# Mutations in a nanobody directed at the Laf1 SWIRM domain

The target is the SWIRM domain of the SWIRM domain-containing protein Laf1 from Schizosaccharomyces pombe.

Target sequence: LRSEWKGPPLDLSNDENRHLLHPAELQLAATLRLPCLVYLDNKRRIFAEWHNRRTQGLSFRKTDAQRASRVDVNKASRLWKAFHDEGFFDD

Starting nanobody, numbered sequentially along the chain: EVQLVESGGGLVQPGGSLTLSCAASGFEFRYFDMAWYRQAPGKKRELVAYILLPDFRLYMKSVKGRFTISRDNAKNSVYLQMNSLRAEDTAVYYCAARALLGSLKYWGQGTLVTVSS

Backbone model:
């Protein structure tokens, strides 16, 4: 049995919205197999939830990002990690 | 080579309005999320407003409804319209540019806003 069933990155070269993504974001979206608009929607959702919790004095954790997202838990976790590690959620 | 140049600061009375501008150069502006921060004397720098691509906007609680962030990619510029100004809004306002994998990579030098009678 194969140990995993990950396919190759999604080919986004003809995505109508690719110009809205920084090249590093485009690479992330392709790796997670997200169309550009789906990537942007989930970025918006995660940032909106971060902002909402920050204004309430609450911490922002991986599980908060997962609940705000409209993609599966693994993709949501990887989006959160990418943004967290780049300091997007720092004050 | 990279520059963010703020302008539009000044002295204004409480209840007045100002428009801050930030002109960007030296990087591919259209790929960056943009923000305004401010720092009052003796206080930590704080996020005021954020505009995520393509046009999603976030505001700190105390300015929501009074301030509006906007951007113009053709002019490589981001703006902060500040209405109903209060003495508490007195601060140096900074423009910042942000990309994934670089956090907040670029900062302007700031423009002073003083709200005083």
């Amino acid at each position: 049995l194969r140990s995993e069933w990950k396919g190759p990155p999604l080919d986004l070269s003809n995505d109508e919205n690719r110009h809205l993504l920084h090249p590093a974001e485009l690479q992330l979206a392709a790796t997670l197999r997200l169309p550009c608009l789906v990537y942007l929607d989930n970025k918006r959702r995660i940032f909106a939830e971060w902002h909402n919790r920050r204004t309430q004095g609450l911490s922002f954790r991986k599980t908060d990002a997962q609940r705000a997202s409209r993609v599966d838990v693994n993709k949501a976790s990887r989006l959160w990690k990418a943004f967290h590690d780049e300091g997007f959620f720092d004050d | 080579e990279v520059q963010l140049v703020e302008s539009g600061g000044g002295l204004v009375q409480p209840g007045g309005s100002l428009t801050l501008s930030c002109a960007a150069s030296g990087f591919e502006f259209r790929y960056f999320d943009m923000a305004w921060y401010r720092q009052a004397p003796g206080k930590k720098r704080e996020l005021v407003a954020y505009i995520l691509l393509p046009d999603f906007r976030l505001y700190m609680k105390s300015v929501k409804g009074r301030f509006t962030i906007s951007r113009d990619n053709a002019k490589n510029s981001v703006y902060l319209q500040m209405n109903s100004l209060r003495a508490e809004d007195t601060a140096v306002y900074y423009c910042a540019a942000r990309a994934l994998l670089g956090s907040l990579k670029y900062w302007g030098q700031g423009t002073l806003v003083t709200v005083s009678s």

Every structure and outcome described here reflects a computed picture of the interface rather than a laboratory measurement.

1. The first trial, F56P in the binder's CDR2, is predicted to impair binding relative to the starting nanobody. Phe56 rests against target Arg44 and Ala48, whereas the proline variant cannot be placed reliably on the target. Proline removes the aromatic ring and constrains the backbone, and either change could be responsible. The starting sequence remains the working design.

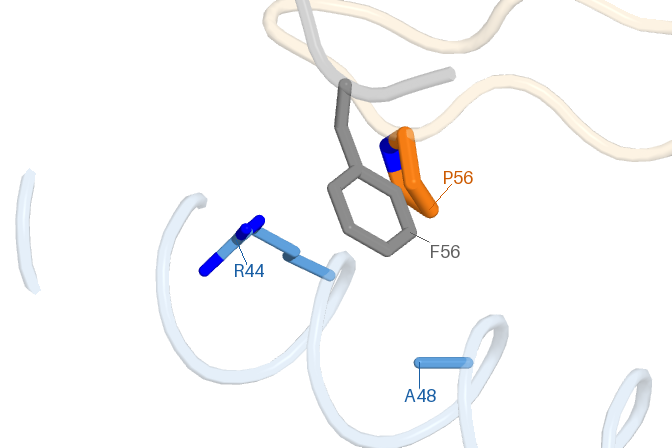
F56P beside target Arg44 and Ala48, with the old side chain in gray, the new one in orange and the target's residues in blue. Only one of the repeated predictions is pictured each time, with dashes for its possible hydrogen bonds; the description keeps to bonds found in a majority of the models.

2. F56Y+L100A comes out ahead in the prediction and becomes the working design. Binder Tyr56 retains target Arg44 but not Ala48. In CDR3, Leu100 lies against target Glu25, Phe83, Glu86 and Phe88, while Ala100 meets target His22 and Glu25 and hydrogen-bonds through its backbone to Lys43. The nanobody shifts, losing hydrogen bonds to target His51 and Gly87 but bringing its Pro54 onto target Leu40 and its Leu101 onto target Glu25 and Phe83. The smaller alanine may let the loop settle differently, although neither mutation is tested alone.

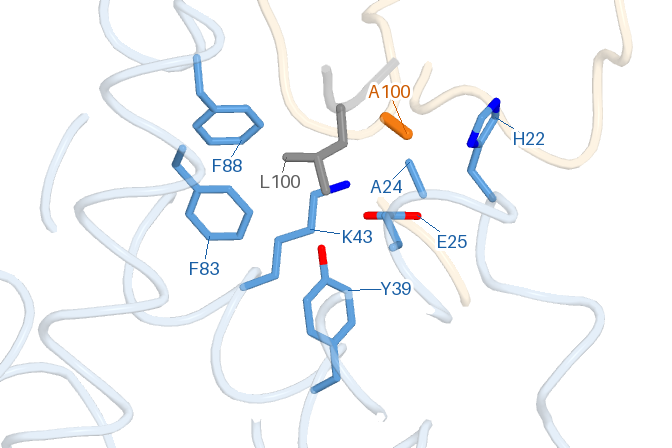
L100A among target His22, Glu25, Lys43, Phe83 and Phe88.

3. Y31W+P54V is expected to reduce affinity sharply and is not kept. In CDR1, Tyr31 covers target Leu21, His22 and Pro23, and the larger tryptophan loses Leu21. Binder Val54 touches target Leu20 and Leu40 just as proline does, and binder Ser103 gains a backbone hydrogen bond with target Glu86. These modest differences do not explain so large a decline.

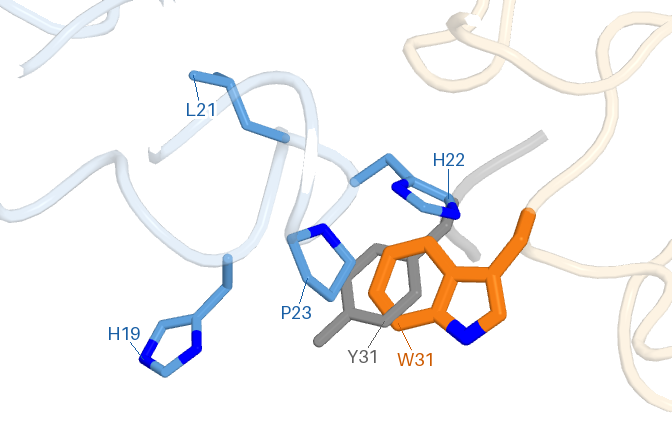
Y31W beside target His19, Leu21, His22 and Pro23.

4. The Y56T+G102A variant is a much poorer predicted binder than the working design. Binder Thr56 still reaches target Arg44. In CDR3, Gly102 only brushes target Glu86, Gly87 and Phe88, whereas Ala102 sits against target His22. Contacts with target Gly87 and Leu28 appear elsewhere, but binder Ala100 loses its hydrogen bond to target Lys43. The cost could lie in the missing ring at 56 or in the loss of glycine's backbone freedom.

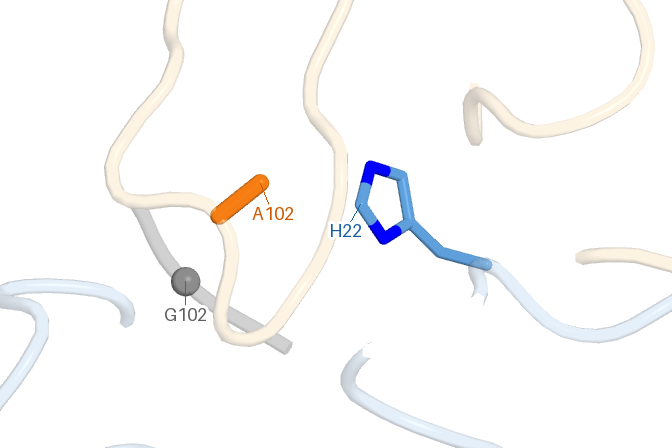
G102A near target His22, with the old binder laid onto the new pose.

5. L58N, in CDR2, is predicted to diminish binding. Leu58 fits against Phe47, Ala48 and His51 on a target helix, while asparagine merely grazes Ala48 and His51. Binder Tyr50 picks up target His51, and binder Tyr31 loses target Leu21. Since the mutation is made alone, it suggests that this largely nonpolar patch suits leucine better than a polar amide. Leu58 stays.

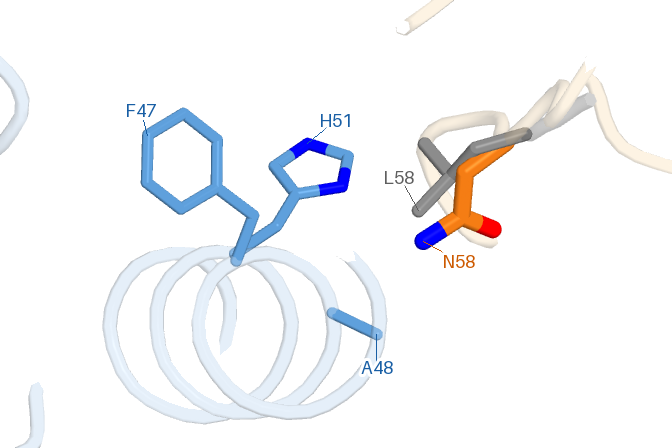
L58N beside target Phe47, Ala48 and His51.

6. R98D+S103L falls far behind the working design in the prediction. Arg98, in CDR3, lies along target Phe88, hydrogen-bonds to its backbone and forms a salt bridge with target Asp91. Aspartate keeps only a faint contact with Phe88, and binder position 103 is peripheral as either serine or leucine. CDR3 also loses contacts with target Ala24, Glu25 and Lys43. Charge reversal beside an acidic stretch is a plausible cause, though S103L may contribute.

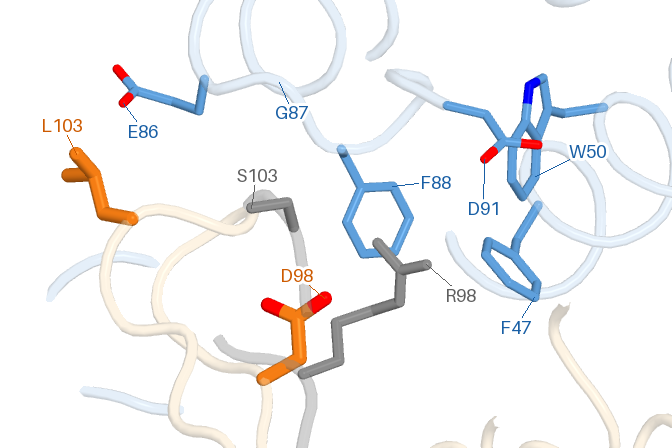
R98D+S103L with target Glu86, Gly87, Phe88 and Asp91.

7. L58Q+R98Y is predicted to impair binding severely. Binder Gln58 keeps target His51 but gives up Phe47 and Ala48, and binder Tyr98 touches target Phe88 without arginine's hydrogen bond or salt bridge. Among other rearrangements, binder Asp33 comes close to the like-charged target Glu25. Both mutations remove seemingly useful interactions, so the loss cannot be assigned to either, and neither is kept.

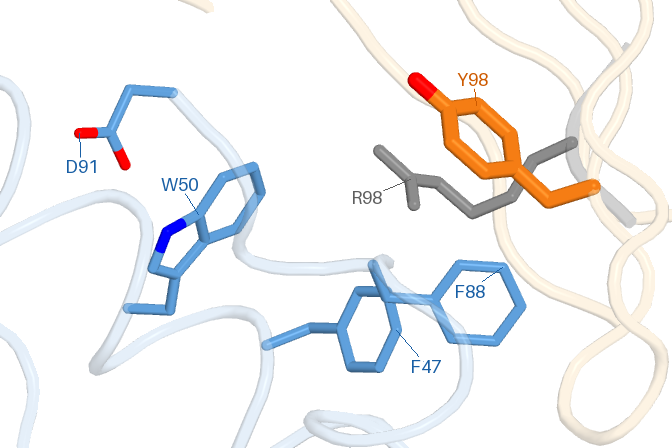
R98Y among target Phe47, Trp50, Phe88 and Asp91.

8. With Y50M+A100S, expected affinity drops steeply. The ring of Tyr50, in CDR2, rests on target Phe47, which methionine scarcely reaches. Binder Ser100 hydrogen-bonds to target Glu25 but lacks alanine's contacts with target His22 and Lys43. Further hydrogen bonds appear, to target His51 and Glu86, without rescuing the variant. They may be poor compensation for aromatic packing, since polar groups must shed water to pair.

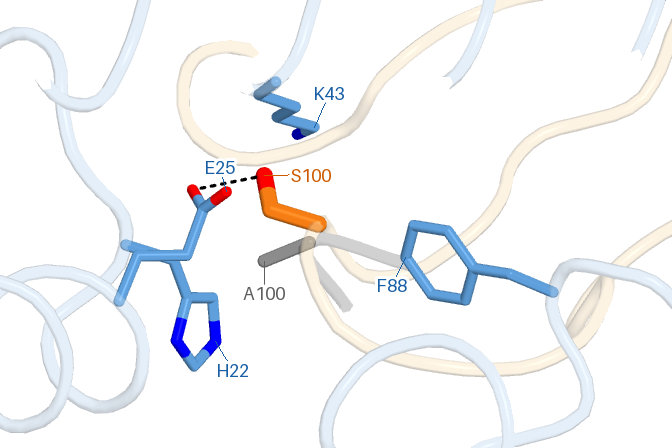
A100S with target His22, Glu25, Lys43 and Phe88.

9. Y31F+L104K gives a far poorer predicted binder and is set aside. Binder Phe31 preserves tyrosine's contacts with target Leu21, His22 and Pro23. In CDR3, Leu104 touches target Asp91, but lysine finds no lasting partner despite its complementary charge. Binder Ala100 trades target His22 and Lys43 for Phe83, and binder Pro54 leaves target Leu40. The contacts do not settle whether the lost hydroxyl or the altered CDR3 matters more.

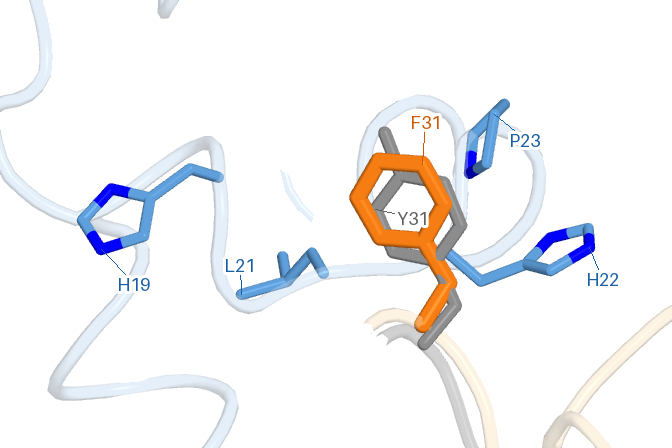
Y31F beside target His19, Leu21, His22 and Pro23.

10. L58Y+R98M is predicted to diminish binding greatly. Binder Tyr58 hydrogen-bonds to target His51 but no longer covers Phe47 and Ala48. Binder Met98 lies against target Phe47, abandoning arginine's interactions with target Phe88 and Asp91, and the bond from binder Ala100 to target Lys43 disappears. As in trial 7, a well-fitted leucine and a positive charge are removed together, and both may matter.

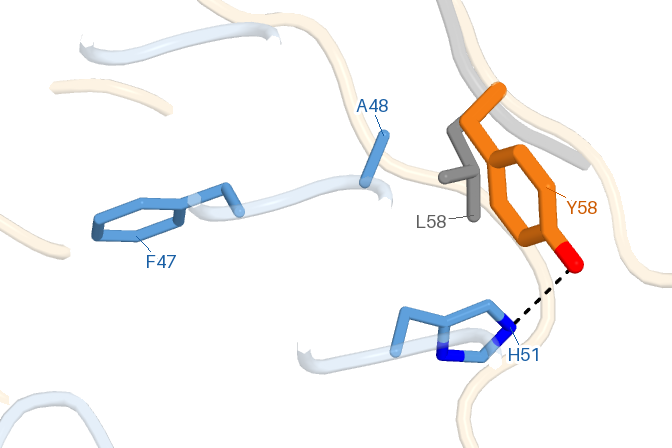
L58Y beside target Phe47, Ala48 and His51.

11. Y50F+G102H comes out behind in the prediction. Binder Phe50 maintains the ring contact with target Phe47. Binder His102 only skims target His22 and Glu86, offering little more than glycine, while binder Ala100 loses its bond to target Lys43. Together with trial 4, this hints that a side chain at 102 disturbs the loop, although removal of the Tyr50 hydroxyl is also a candidate.

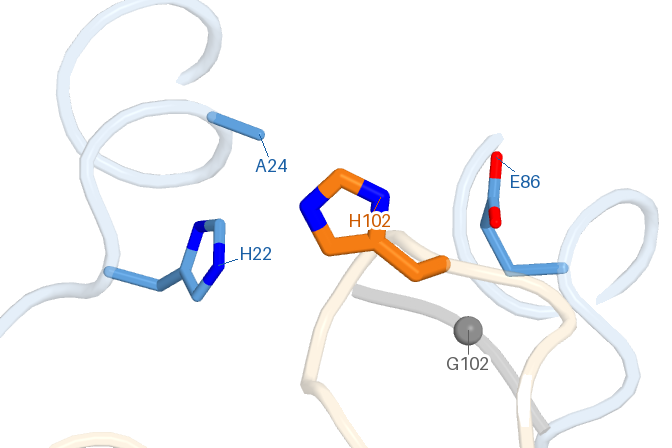
G102H near target His22, Ala24 and Glu86, with the old binder laid onto the new pose.

12. D33F+R98K is expected to reduce affinity substantially. In the working design, Asp33 of CDR1 forms a salt bridge with target Lys43, as binder Arg98 does with target Asp91. The variant has no dependable binding geometry, so its contacts cannot be read. Phenylalanine abolishes a charge whereas lysine conserves one, which makes D33F the likelier cause on chemical grounds.

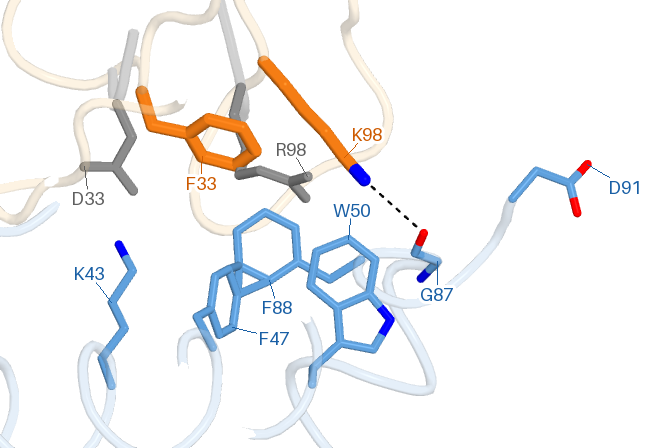
D33F+R98K with target Lys43, Phe47, Phe88 and Asp91.

13. L101D on its own is predicted to impair binding heavily. Leu101, in CDR3, nestles among target Ala24, Glu25, Phe83 and Glu86, and with aspartate no convincing complex emerges. A carboxylate here would replace hydrophobic packing with a negative charge near the glutamates, so repulsion and the cost of burying that charge probably both contribute. Leu101 is retained.

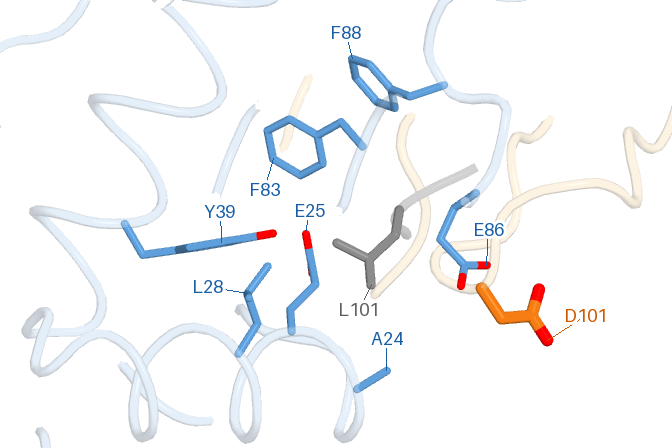
L101D among target Ala24, Glu25, Leu28, Phe83 and Glu86, with the variant laid onto the earlier design's pose.

14. R98L+A100L finishes far behind in the prediction, leaving the design from trial 2 in place. Binder Leu98 touches target Phe88 but cannot make arginine's polar interactions. The restored Leu100 meets target Glu25 and Phe83, the pose shifts, and binder Leu101 loses those same partners. This partly reverses trial 2 and suggests that the adjacent leucines compete for one site, though the lost charge at 98 could also explain the outcome.

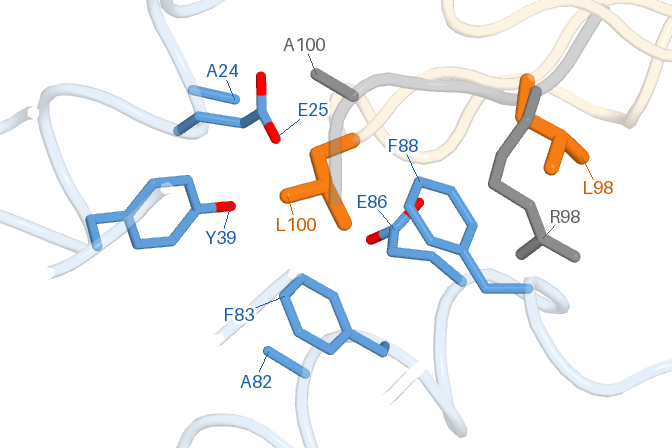
R98L+A100L with target Glu25, Phe83, Glu86 and Phe88, with the old binder laid onto the new pose.

15. L52F+S103P is predicted to boost binding, and both mutations enter the working design. In CDR2, Leu52 contacts target Phe47, while phenylalanine spans both Phe47 and Arg44. In CDR3, proline settles against target Gly87, which Ser103 only grazes. Binder Pro54 gains target Leu37, although binder Leu58 and Leu101 lose target His51 and Ala24, respectively. Broader coverage of the helix, a stiffer CDR3 or both could underlie the gain.

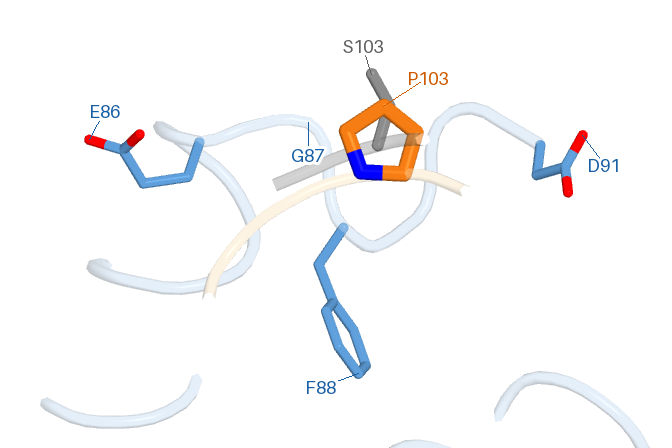
S103P beside target Glu86, Gly87, Phe88 and Asp91.

16. A99L is expected to enhance affinity and is carried forward. Ala99, in CDR3, has no consistent contact, whereas leucine reaches target His22, apparently adding useful packing. Binder Leu53 gains target Leu20, binder Leu101 regains target Ala24, and binder Arg98 bonds to the backbone of target Asp90. Binder Ala100 gives up target His22 and its hydrogen bond to Lys43. That bond, lost in many poorer variants, therefore appears dispensable here.

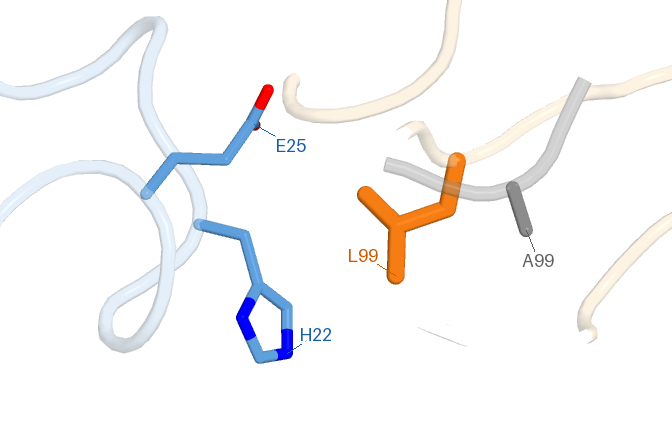
A99L beside target His22 and Glu25.

17. The Y50F+A100V variant is a poorer predicted binder than the new working design and is dropped. Binder Phe50 still rests on target Phe47. Binder Ala100 now sits against target Lys43, Phe83 and Phe88, but valine meets His22 and Glu25 instead, and the recently gained contacts with target Leu20 and Asp90 vanish. A branched side chain may fit alanine's niche badly, but Y50F, shared with trial 11, cannot be excluded.

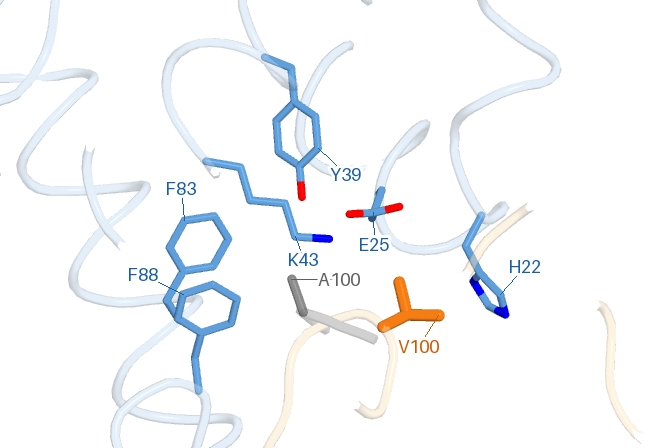
A100V among target His22, Glu25, Lys43, Phe83 and Phe88.

18. R30K+R98K is predicted to improve binding and is adopted. In CDR1, Arg30 lightly touches target His19 and Leu20, and lysine skims only His19. Binder Lys98 preserves the packing and backbone hydrogen bond at target Phe88 but not the bond to Asp90, while CDR2 loses contacts with target Leu20 and Leu40. The contacts do not explain the gain. Lysine is evidently acceptable at 98, which strengthens the case against D33F in trial 12.

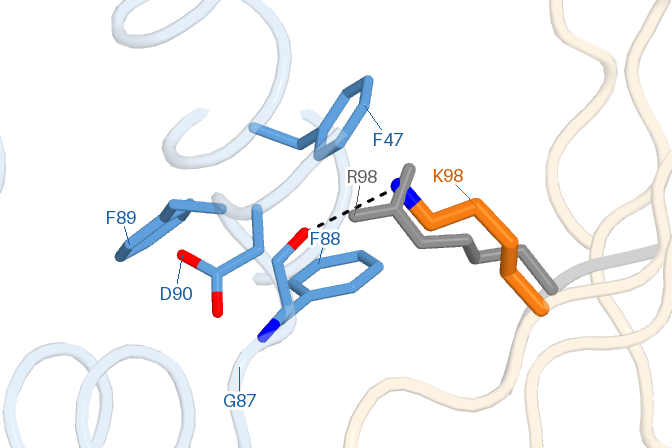
R98K with target Phe47, Gly87, Phe88 and Asp90.

The best design overall is that of trial 18, which carries R30K+L52F+F56Y+R98K+A99L+L100A+S103P. It is a far better predicted binder than the starting nanobody, and its interface is modelled with confidence.

Final sequence: EVQLVESGGGLVQPGGSLTLSCAASGFEFKYFDMAWYRQAPGKKRELVAYIFLPDYRLYMKSVKGRFTISRDNAKNSVYLQMNSLRAEDTAVYYCAAKLALGPLKYWGQGTLVTVSS

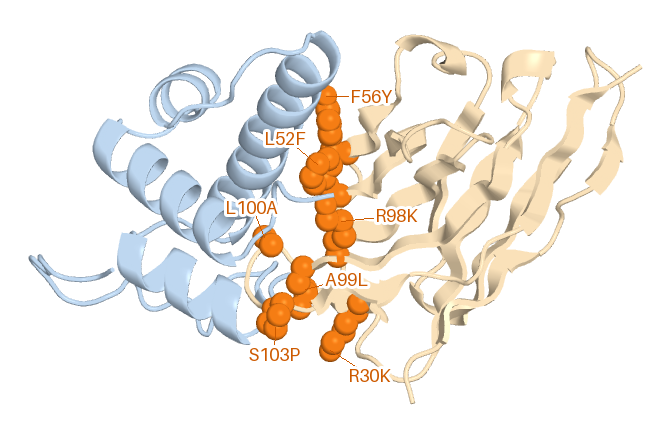
The whole final complex, with the target in pale blue, the binder in pale orange and the side chains that differ from the start as orange spheres.

Against this target, the predictions favor a largely nonpolar CDR3 with a positive residue at 98. Lysine or arginine there bonds to the backbone of target Phe88, near the acidic C-terminus. Binder Leu99 covers target His22, and binder Leu101 occupies the site lined by target Ala24, Glu25, Leu28, Ala82, Phe83 and Glu86; single mutations support both leucines. Paired mutations suggest, less firmly, a small alanine at 100, proline at 103 and glycine at 102, whose backbone bonds to target Glu86.

Along the target helix bearing Arg44, Phe47, Ala48 and His51, the predictions favor aromatic rings at binder positions 50, 52 and 56 and leucine at 58, where the evidence is most direct. In CDR1 they favor keeping Tyr31 against target Leu21, His22 and Pro23, and Asp33 opposite target Lys43. The clearest things to avoid in the binder are aspartate at 101, asparagine at 58 and proline at 56. Removing the charge at 33 or 98, enlarging 100 or 102, and replacing Tyr31 or Tyr50 all accompany weaker predicted binding, although each is seen only alongside another mutation.